Client: The target is the bacterial flagellar protein FliT: MAEHTAEAVLNLLKSWREAICTQVKALQEGNIETLEGFMQQSSKIQLHLQEIFKTSPRVLRDRQIAGLLRELHQDQGSIIEYLKGQTDELAREIATLRRNRTSLGGYKKKKDPSPRFMSKRT

The starting minibinder is: KRRRRRFFFEPGRRRRRRSVRRKERILLSLIKANKAFNAILRALIEVDEEDDDDDDPDDDDDDDEKIEAALQKAFKIMKENDKAAKKAL

Here is the predicted structure of the unmutated complex.
Amino acid sequence: MAEHTAEAVLNLLKSWREAICTQVKALQEGNIETLEGFMQQSSKIQLHLQEIFKTSPRVLRDRQIAGLLRELHQDQGSIIEYLKGQTDELAREIATLRRNRTSLGGYKKKKDPSPRFMSKRT
Amino acid sequence: KRRRRRFFFEPGRRRRRRSVRRKERILLSLIKANKAFNAILRALIEVDEEDDDDDDPDDDDDDDEKIEAALQKAFKIMKENDKAAKKAL
């Protein structure tokens, strides 16, 4: 009975780890749209774990489960840092797009002596 | 298919900005979700950390209270995350 419950928890934690890996893979491939599915998948796993922990809380003392929880915690920390890095790169991309636009717009308006020559430019 | 129009602002650049801003929102939401998941894992791990060096021969009943306290913390975080996810996005 206790072994069956521990096996169920281990399988759920392994599924959680796979969801984490899928998130990283999707980010690396630029497939942002599948990332919303990660939220649903993770919530389902957490709800199942919650039900098991309500009825069999001592399963948290299982050495394999405790070890896997620590591994997941480390993985989550690494993903948070990776996501922060991706956000920082995106912020630099936005700034670059903004800088390029500012350079074009700022000088084009300044010294043209006549708007009548806009047909030449536009 | 595309017809030559009068010259105006580059539409491809506007479309790219919208895509980049959407991507940014998704990334920020993911950071928030992953931090919340990490807090759940942290609460669950606390059960194991308290037993490593402190040995009480009669601590089985005390362990049950510690386990239940850690689980209540984790369950509270799980409820808050589910509620926030439905509301924020």

Consultant: All structures and binding outcomes here are computed predictions, with no experiment behind them.

Client: What happens with glutamate in place of the binder's Asn34 and tyrosine in place of its Phe75?

Consultant: The variant is predicted to bind more weakly and has no reliable placement. Asn34 ordinarily hydrogen-bonds to target Gln23 and Gln76, while Phe75 lies against target Gln50, Phe53 and Lys54. Burying a charge at 34 may be costly, but either substitution could be responsible.

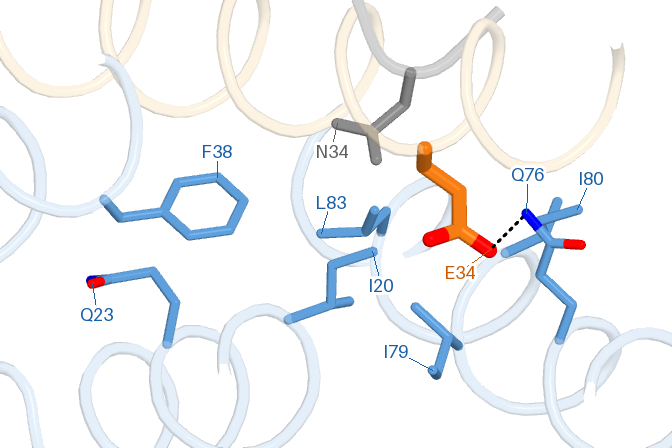
Glutamate in place of Asn34 near target Gln23 and Gln76, with the old side chain gray, the new orange and target residues blue. Here and below, any dashes link polar atoms that lie close in one sampled model; only those that persist from model to model count as bonds in the text.

Client: And arginine in place of Lys23, with valine in place of Ile26?

Consultant: Predicted binding is improved, making this the running best. Arg23 keeps lysine's contacts with target Ile32 and Leu90 and adds a hydrogen bond to Gln86, plausibly through its longer reach. Position 26 shifts from target Ile32 to Leu35 and Glu36. Either change may contribute.

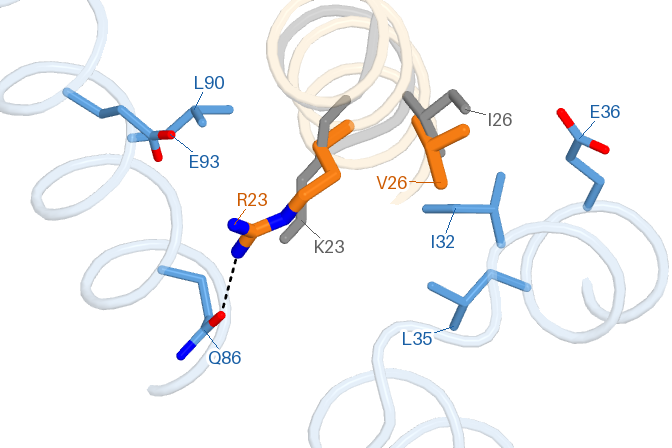
Arginine in place of Lys23 and valine in place of Ile26, near target Ile32, Leu35 and Gln86.

Client: What about methionine in place of Leu44?

Consultant: It underperforms in silico. Both side chains touch target Phe53, Leu60 and Leu69, so the local contacts offer no explanation. Elsewhere, binder Ala33 and Phe37 lose target Met39 and Phe38 respectively, suggesting that the helix sits differently in this setting.

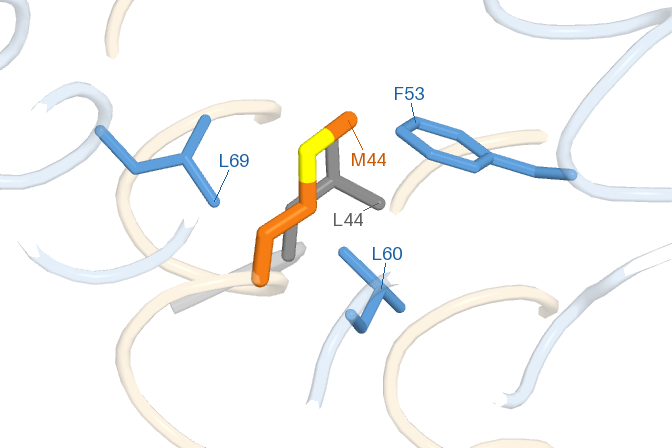
Methionine in place of Leu44, beside target Phe53, Leu60 and Leu69.

Client: Serine in place of Asp48?

Consultant: Predicted binding is unchanged, so the running best stands. Salt bridges to target Arg61 and Arg70 give way to contact with Leu60. Binder Glu49 takes over the Arg70 pairing, which may compensate.

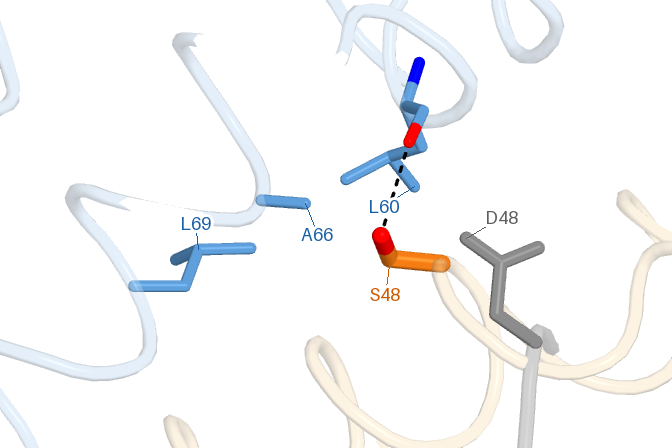
Serine in place of Asp48 near target Leu60 and Ala66, with the old binder laid onto the new pose.

Client: Next come asparagine in place of Leu27, threonine in place of Val47, glutamate in place of Asp60 and leucine in place of Asp64.

Consultant: This is predicted to bind far more weakly, with no dependable pose. Leu27 normally rests on target Gln86 and Leu90, Val47 meets Arg61, and Asp64 pairs with Arg58, which Asp60 only grazes. Removing both a nonpolar contact and a charge pair could explain the drop.

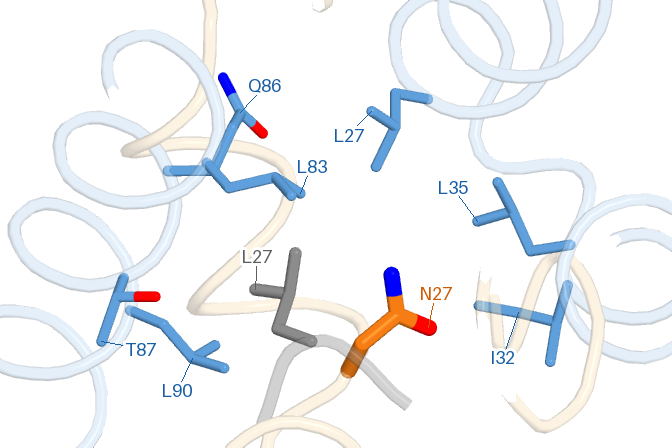
Asparagine in place of Leu27 near target Gln86 and Leu90, laid onto the earlier design's pose.

Client: How about alanine in place of Phe37, glycine in place of Asp60, glutamate in place of Asp63 and isoleucine in place of Leu71?

Consultant: The set is predicted to be harmless, but is not kept. Ala37 retains target Trp16 and gains Gln76 while giving up Phe38, Ser42 and Gln46, so the ring seems dispensable. Gly60 makes no lasting contact, Glu63 keeps target Arg61 but loses Arg58, and Ile71 preserves leucine's partners.

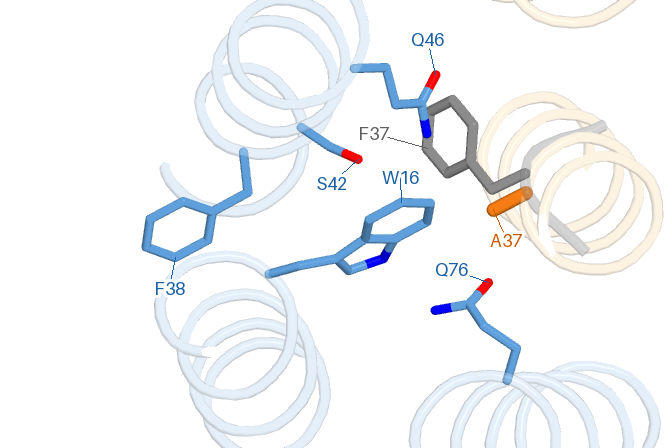
Alanine in place of Phe37, near target Trp16, Phe38 and Gln76.

Client: And isoleucine in place of Val26, isoleucine in place of Phe37, aspartate in place of Val47 and leucine in place of Asp82?

Consultant: Predicted binding is sharply reduced, and no credible pose emerges. Contacts at stake include Val26 with target Leu35, Phe37 with Trp16, Val47 with Arg61 and Asp82 with Leu47. Branched isoleucine might fit poorly where alanine is tolerated, but no substitution is isolated.

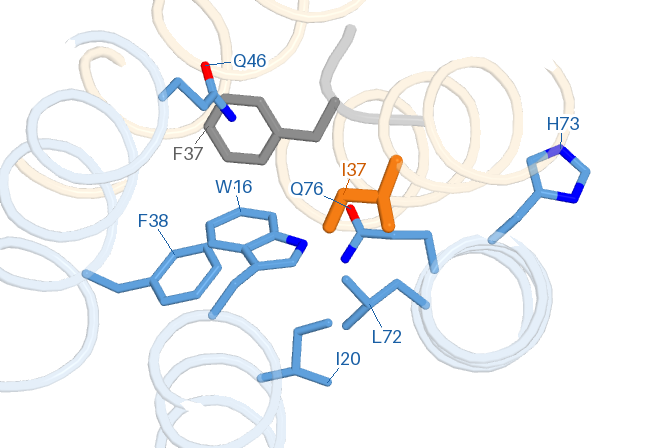
Isoleucine in place of Phe37 near target Trp16 and Gln76, laid onto the earlier design's pose.

Client: What of tyrosine in place of Arg13 and leucine in place of Arg23?

Consultant: The pair is predicted to be harmful. Position 13 only skims the target either way. Leu23 keeps target Leu90 but loses Ile32 and the hydrogen bond to Gln86, which leucine's side chain cannot form, making it the likelier cause.

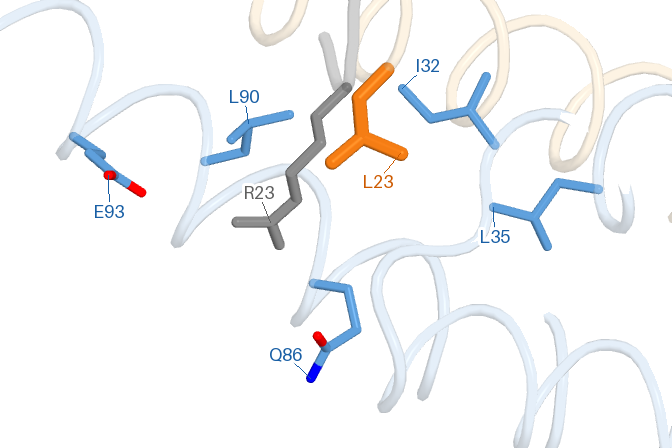
Leucine in place of Arg23, near target Ile32, Gln86 and Leu90.

Client: Then lysine in place of Asn38, serine in place of Asp48, leucine in place of Glu68 and valine in place of Ala85?

Consultant: This outperforms in silico and becomes the running best. Lys38 trades a hydrogen bond to target His73 for packing along His73, Gln76, Gly77 and Ile80. Two previously marginal positions engage: Leu68 with target Lys54 and Pro57, and Val85 with Met39 and Gln40. Ser48 gives up the salt bridges, a neutral change on its own, so the added packing probably matters more.

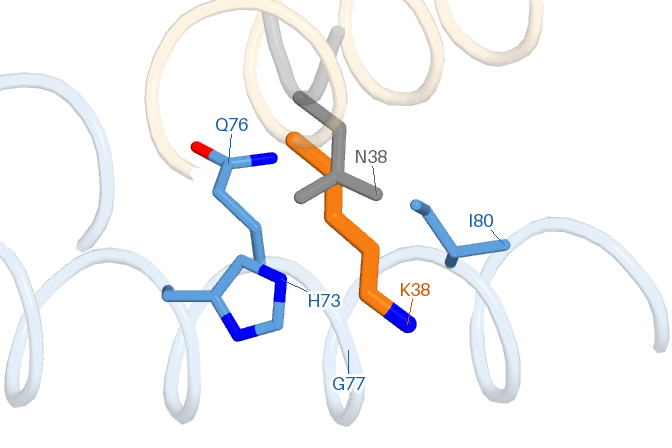
Lysine in place of Asn38, along target His73, Gln76 and Ile80.

Client: What about tyrosine in place of Arg13, glutamine in place of Arg21, alanine in place of Pro57 and valine in place of Leu71?

Consultant: Predicted binding is reduced. Tyr13 now reaches target Leu97 and Arg101, while positions 21 and 57 stay uninvolved. Val71 loses target Leu60 and only brushes Phe53, so it may be too short for this hydrophobic patch.

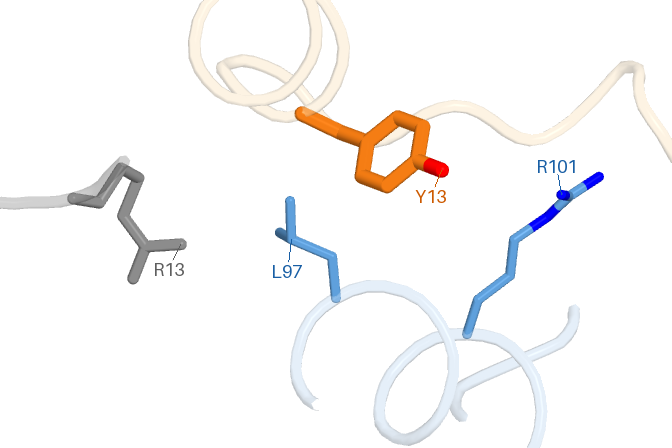
Tyrosine in place of Arg13 near target Leu97 and Arg101, with the old binder laid onto the new pose.

Client: Threonine in place of Val26 and leucine in place of Asn34?

Consultant: They make little difference to predicted binding and are not adopted. Thr26 keeps target Ile32 and Leu35, swapping Glu36 for Leu27. Leu34 gives up the hydrogen bonds to target Gln23 and Gln76 but reaches Trp16 and Ile20, so hydrophobic packing may offset the loss.

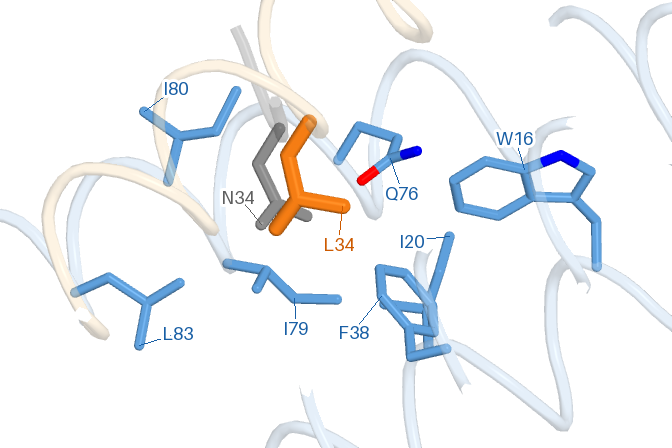
Leucine in place of Asn34, near target Trp16, Ile20 and Ile80.

Client: And leucine in place of Asp51?

Consultant: The design is predicted to bind more tightly and takes over as the running best. Asp51 has no stable partner, whereas leucine settles against target Leu60 and Arg61. As the sole substitution it earns the credit, probably by covering nonpolar surface, which includes arginine's hydrocarbon stem.

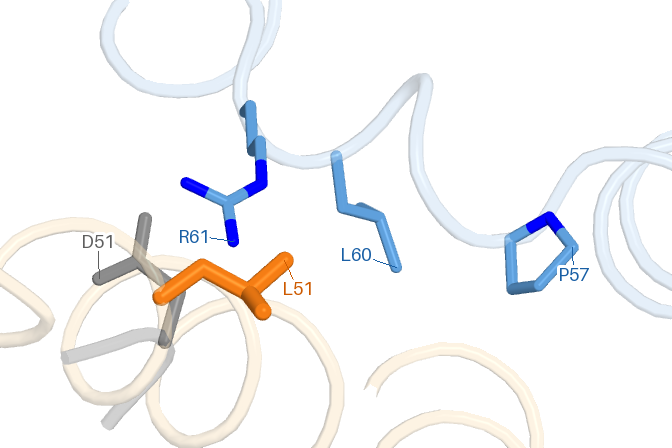
Leucine in place of Asp51, beside target Leu60 and Arg61.

Client: How about arginine in place of Lys35, phenylalanine in place of Leu51, phenylalanine in place of Ile67 and isoleucine in place of Leu71?

Consultant: Together they are predicted to be harmful. The rings find no new partners: position 51 keeps target Leu60 and Arg61, and 67 keeps Pro57 and Arg58. Arg35 stays on target Ile80 but brings positive charge near Lys84, while Ile71 loosens from Leu60. Any of these could contribute.

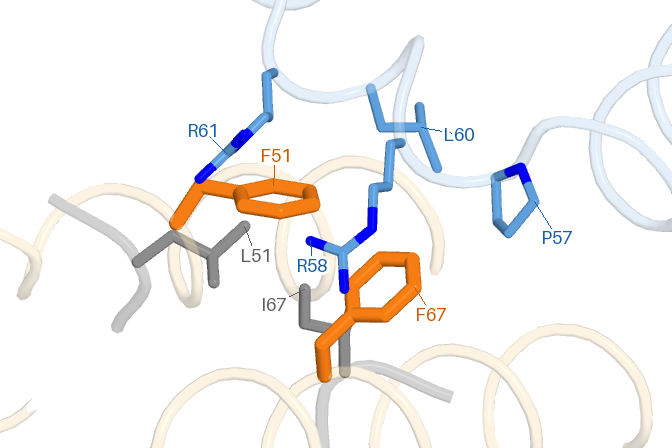
Phenylalanine in place of both Ile67 and Leu51 near target Pro57, Arg58, Leu60 and Arg61, with the old binder laid onto the new pose.

Client: And asparagine in place of Arg5, asparagine in place of Asp54, valine in place of Leu68 and leucine in place of Phe75?

Consultant: The variant underperforms in silico. Positions 5 and 54 have little or no contact either way. Val68 loses target Lys54 and Pro57, and Leu75 loses Phe53, suggesting that the smaller side chains leave this surface poorly covered.

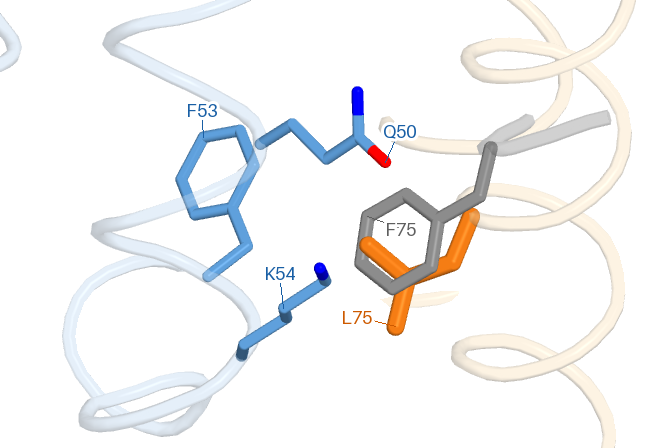
Leucine in place of Phe75, near target Gln50, Phe53 and Lys54.

Client: What about alanine in place of Phe37, methionine in place of Leu44, arginine in place of Asp82 and methionine in place of Leu89?

Consultant: The combination is predicted to be helpful, giving a new running best. Ala37 keeps only target Trp16 and Gln76, while Met44 adds Trp16 to its Phe53 and Leu69 contacts. Removing the ring may make room for methionine, which fares worse alongside Phe37. Arg82 moves a hydrogen bond from target Ser43 to Gln50, and Met89 stays on Gln40. The credit cannot be divided.

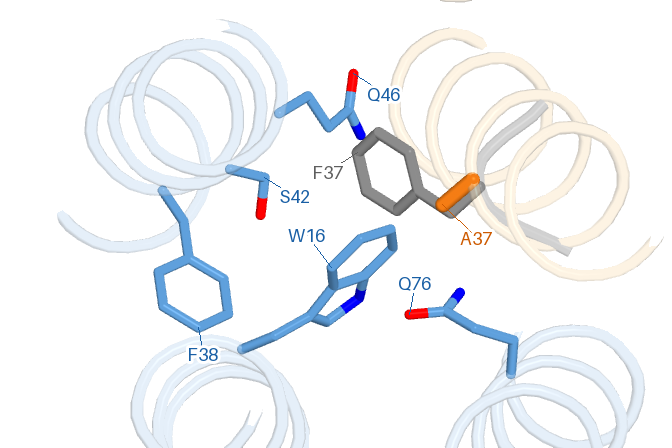
Alanine in place of Phe37, near target Trp16, Gln46 and Gln76.

Client: Then tyrosine in place of Phe7, methionine in place of Arg23, glutamate in place of Asp64 and tyrosine in place of Phe75?

Consultant: This is predicted to bind more weakly. Position 7 stays uninvolved. Met23 gains packing but cannot keep the hydrogen bond to target Gln86, and Glu64 loses the Arg58 salt bridge. Tyr75 hydrogen-bonds to the backbone of target Lys54 but leaves Phe53. The losses apparently outweigh the gains.

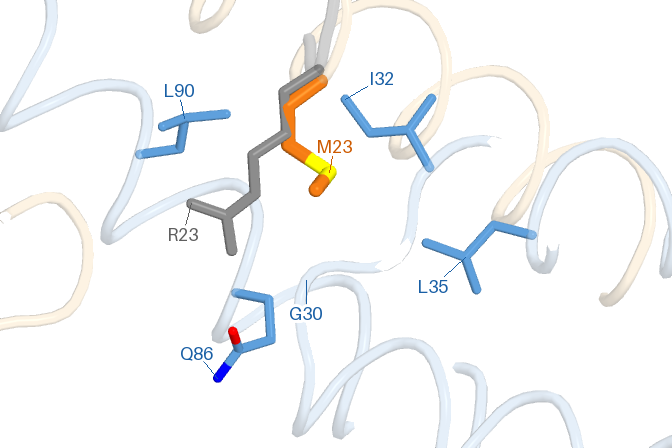
Methionine in place of Arg23, near target Ile32, Leu35 and Gln86.

Client: And methionine in place of Val20, tyrosine in place of Arg22, phenylalanine in place of Val47 and tryptophan in place of Pro57?

Consultant: Predicted binding is greatly reduced. Met20 spreads from target Ile94 onto Leu90, Glu93 and Leu97, and Phe47 gains packing on Pro57 and Leu60, while Trp57 only grazes Arg58. Uncharged Tyr22 forfeits the salt bridges to target Glu33 and Glu36, a plausible cause, though added bulk may also displace the binder.

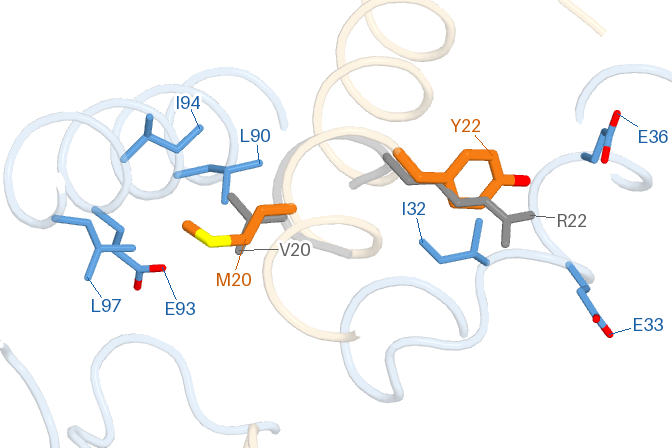
Methionine in place of Val20 and tyrosine in place of Arg22, near target Glu33, Glu36 and Ile94.

Client: Which design is best overall?

Consultant: The one from the round introducing Arg82, predicted to bind far more tightly than the start: KRRRRRFFFEPGRRRRRRSVRRRERVLLSLIKANKAAKAILRAMIEVSEELDDDDDPDDDDDDDEKILAALQKAFKIMKENRKAVKKAM

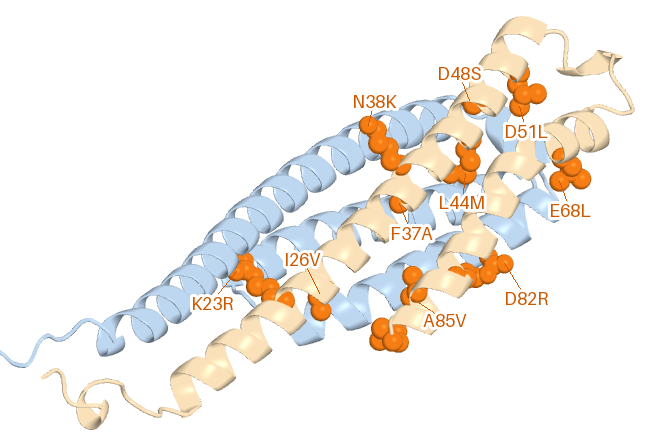
The final complex, with the target pale blue, the binder pale orange and side chains that differ from the start as orange spheres.

Client: What does FliT want from a binder?

Consultant: The predictions favor two helices with broad nonpolar contacts. On the first, Leu30 covers target Leu35, Met39 and Leu83, while Leu41 and Met44, beside a small Ala37, meet Trp16 and Leu69. Leu51 covers target Leu60, the clearest single gain. On the second, Leu68, Leu71 and Phe75 line the target's Phe53 to Leu60 stretch, and Val85 reaches Met39.

The favored polar partners are binder Arg22 for target Glu33 and Glu36, Arg23 for Gln86, and Asp64 for Arg58. Position 34 accepts asparagine or leucine, and 48 needs no charge.

The predictions argue against removing those polar pairings, putting charge at 34, shrinking 68, 71 or 75, or replacing Val47, though these cautions come from rounds with several substitutions at once.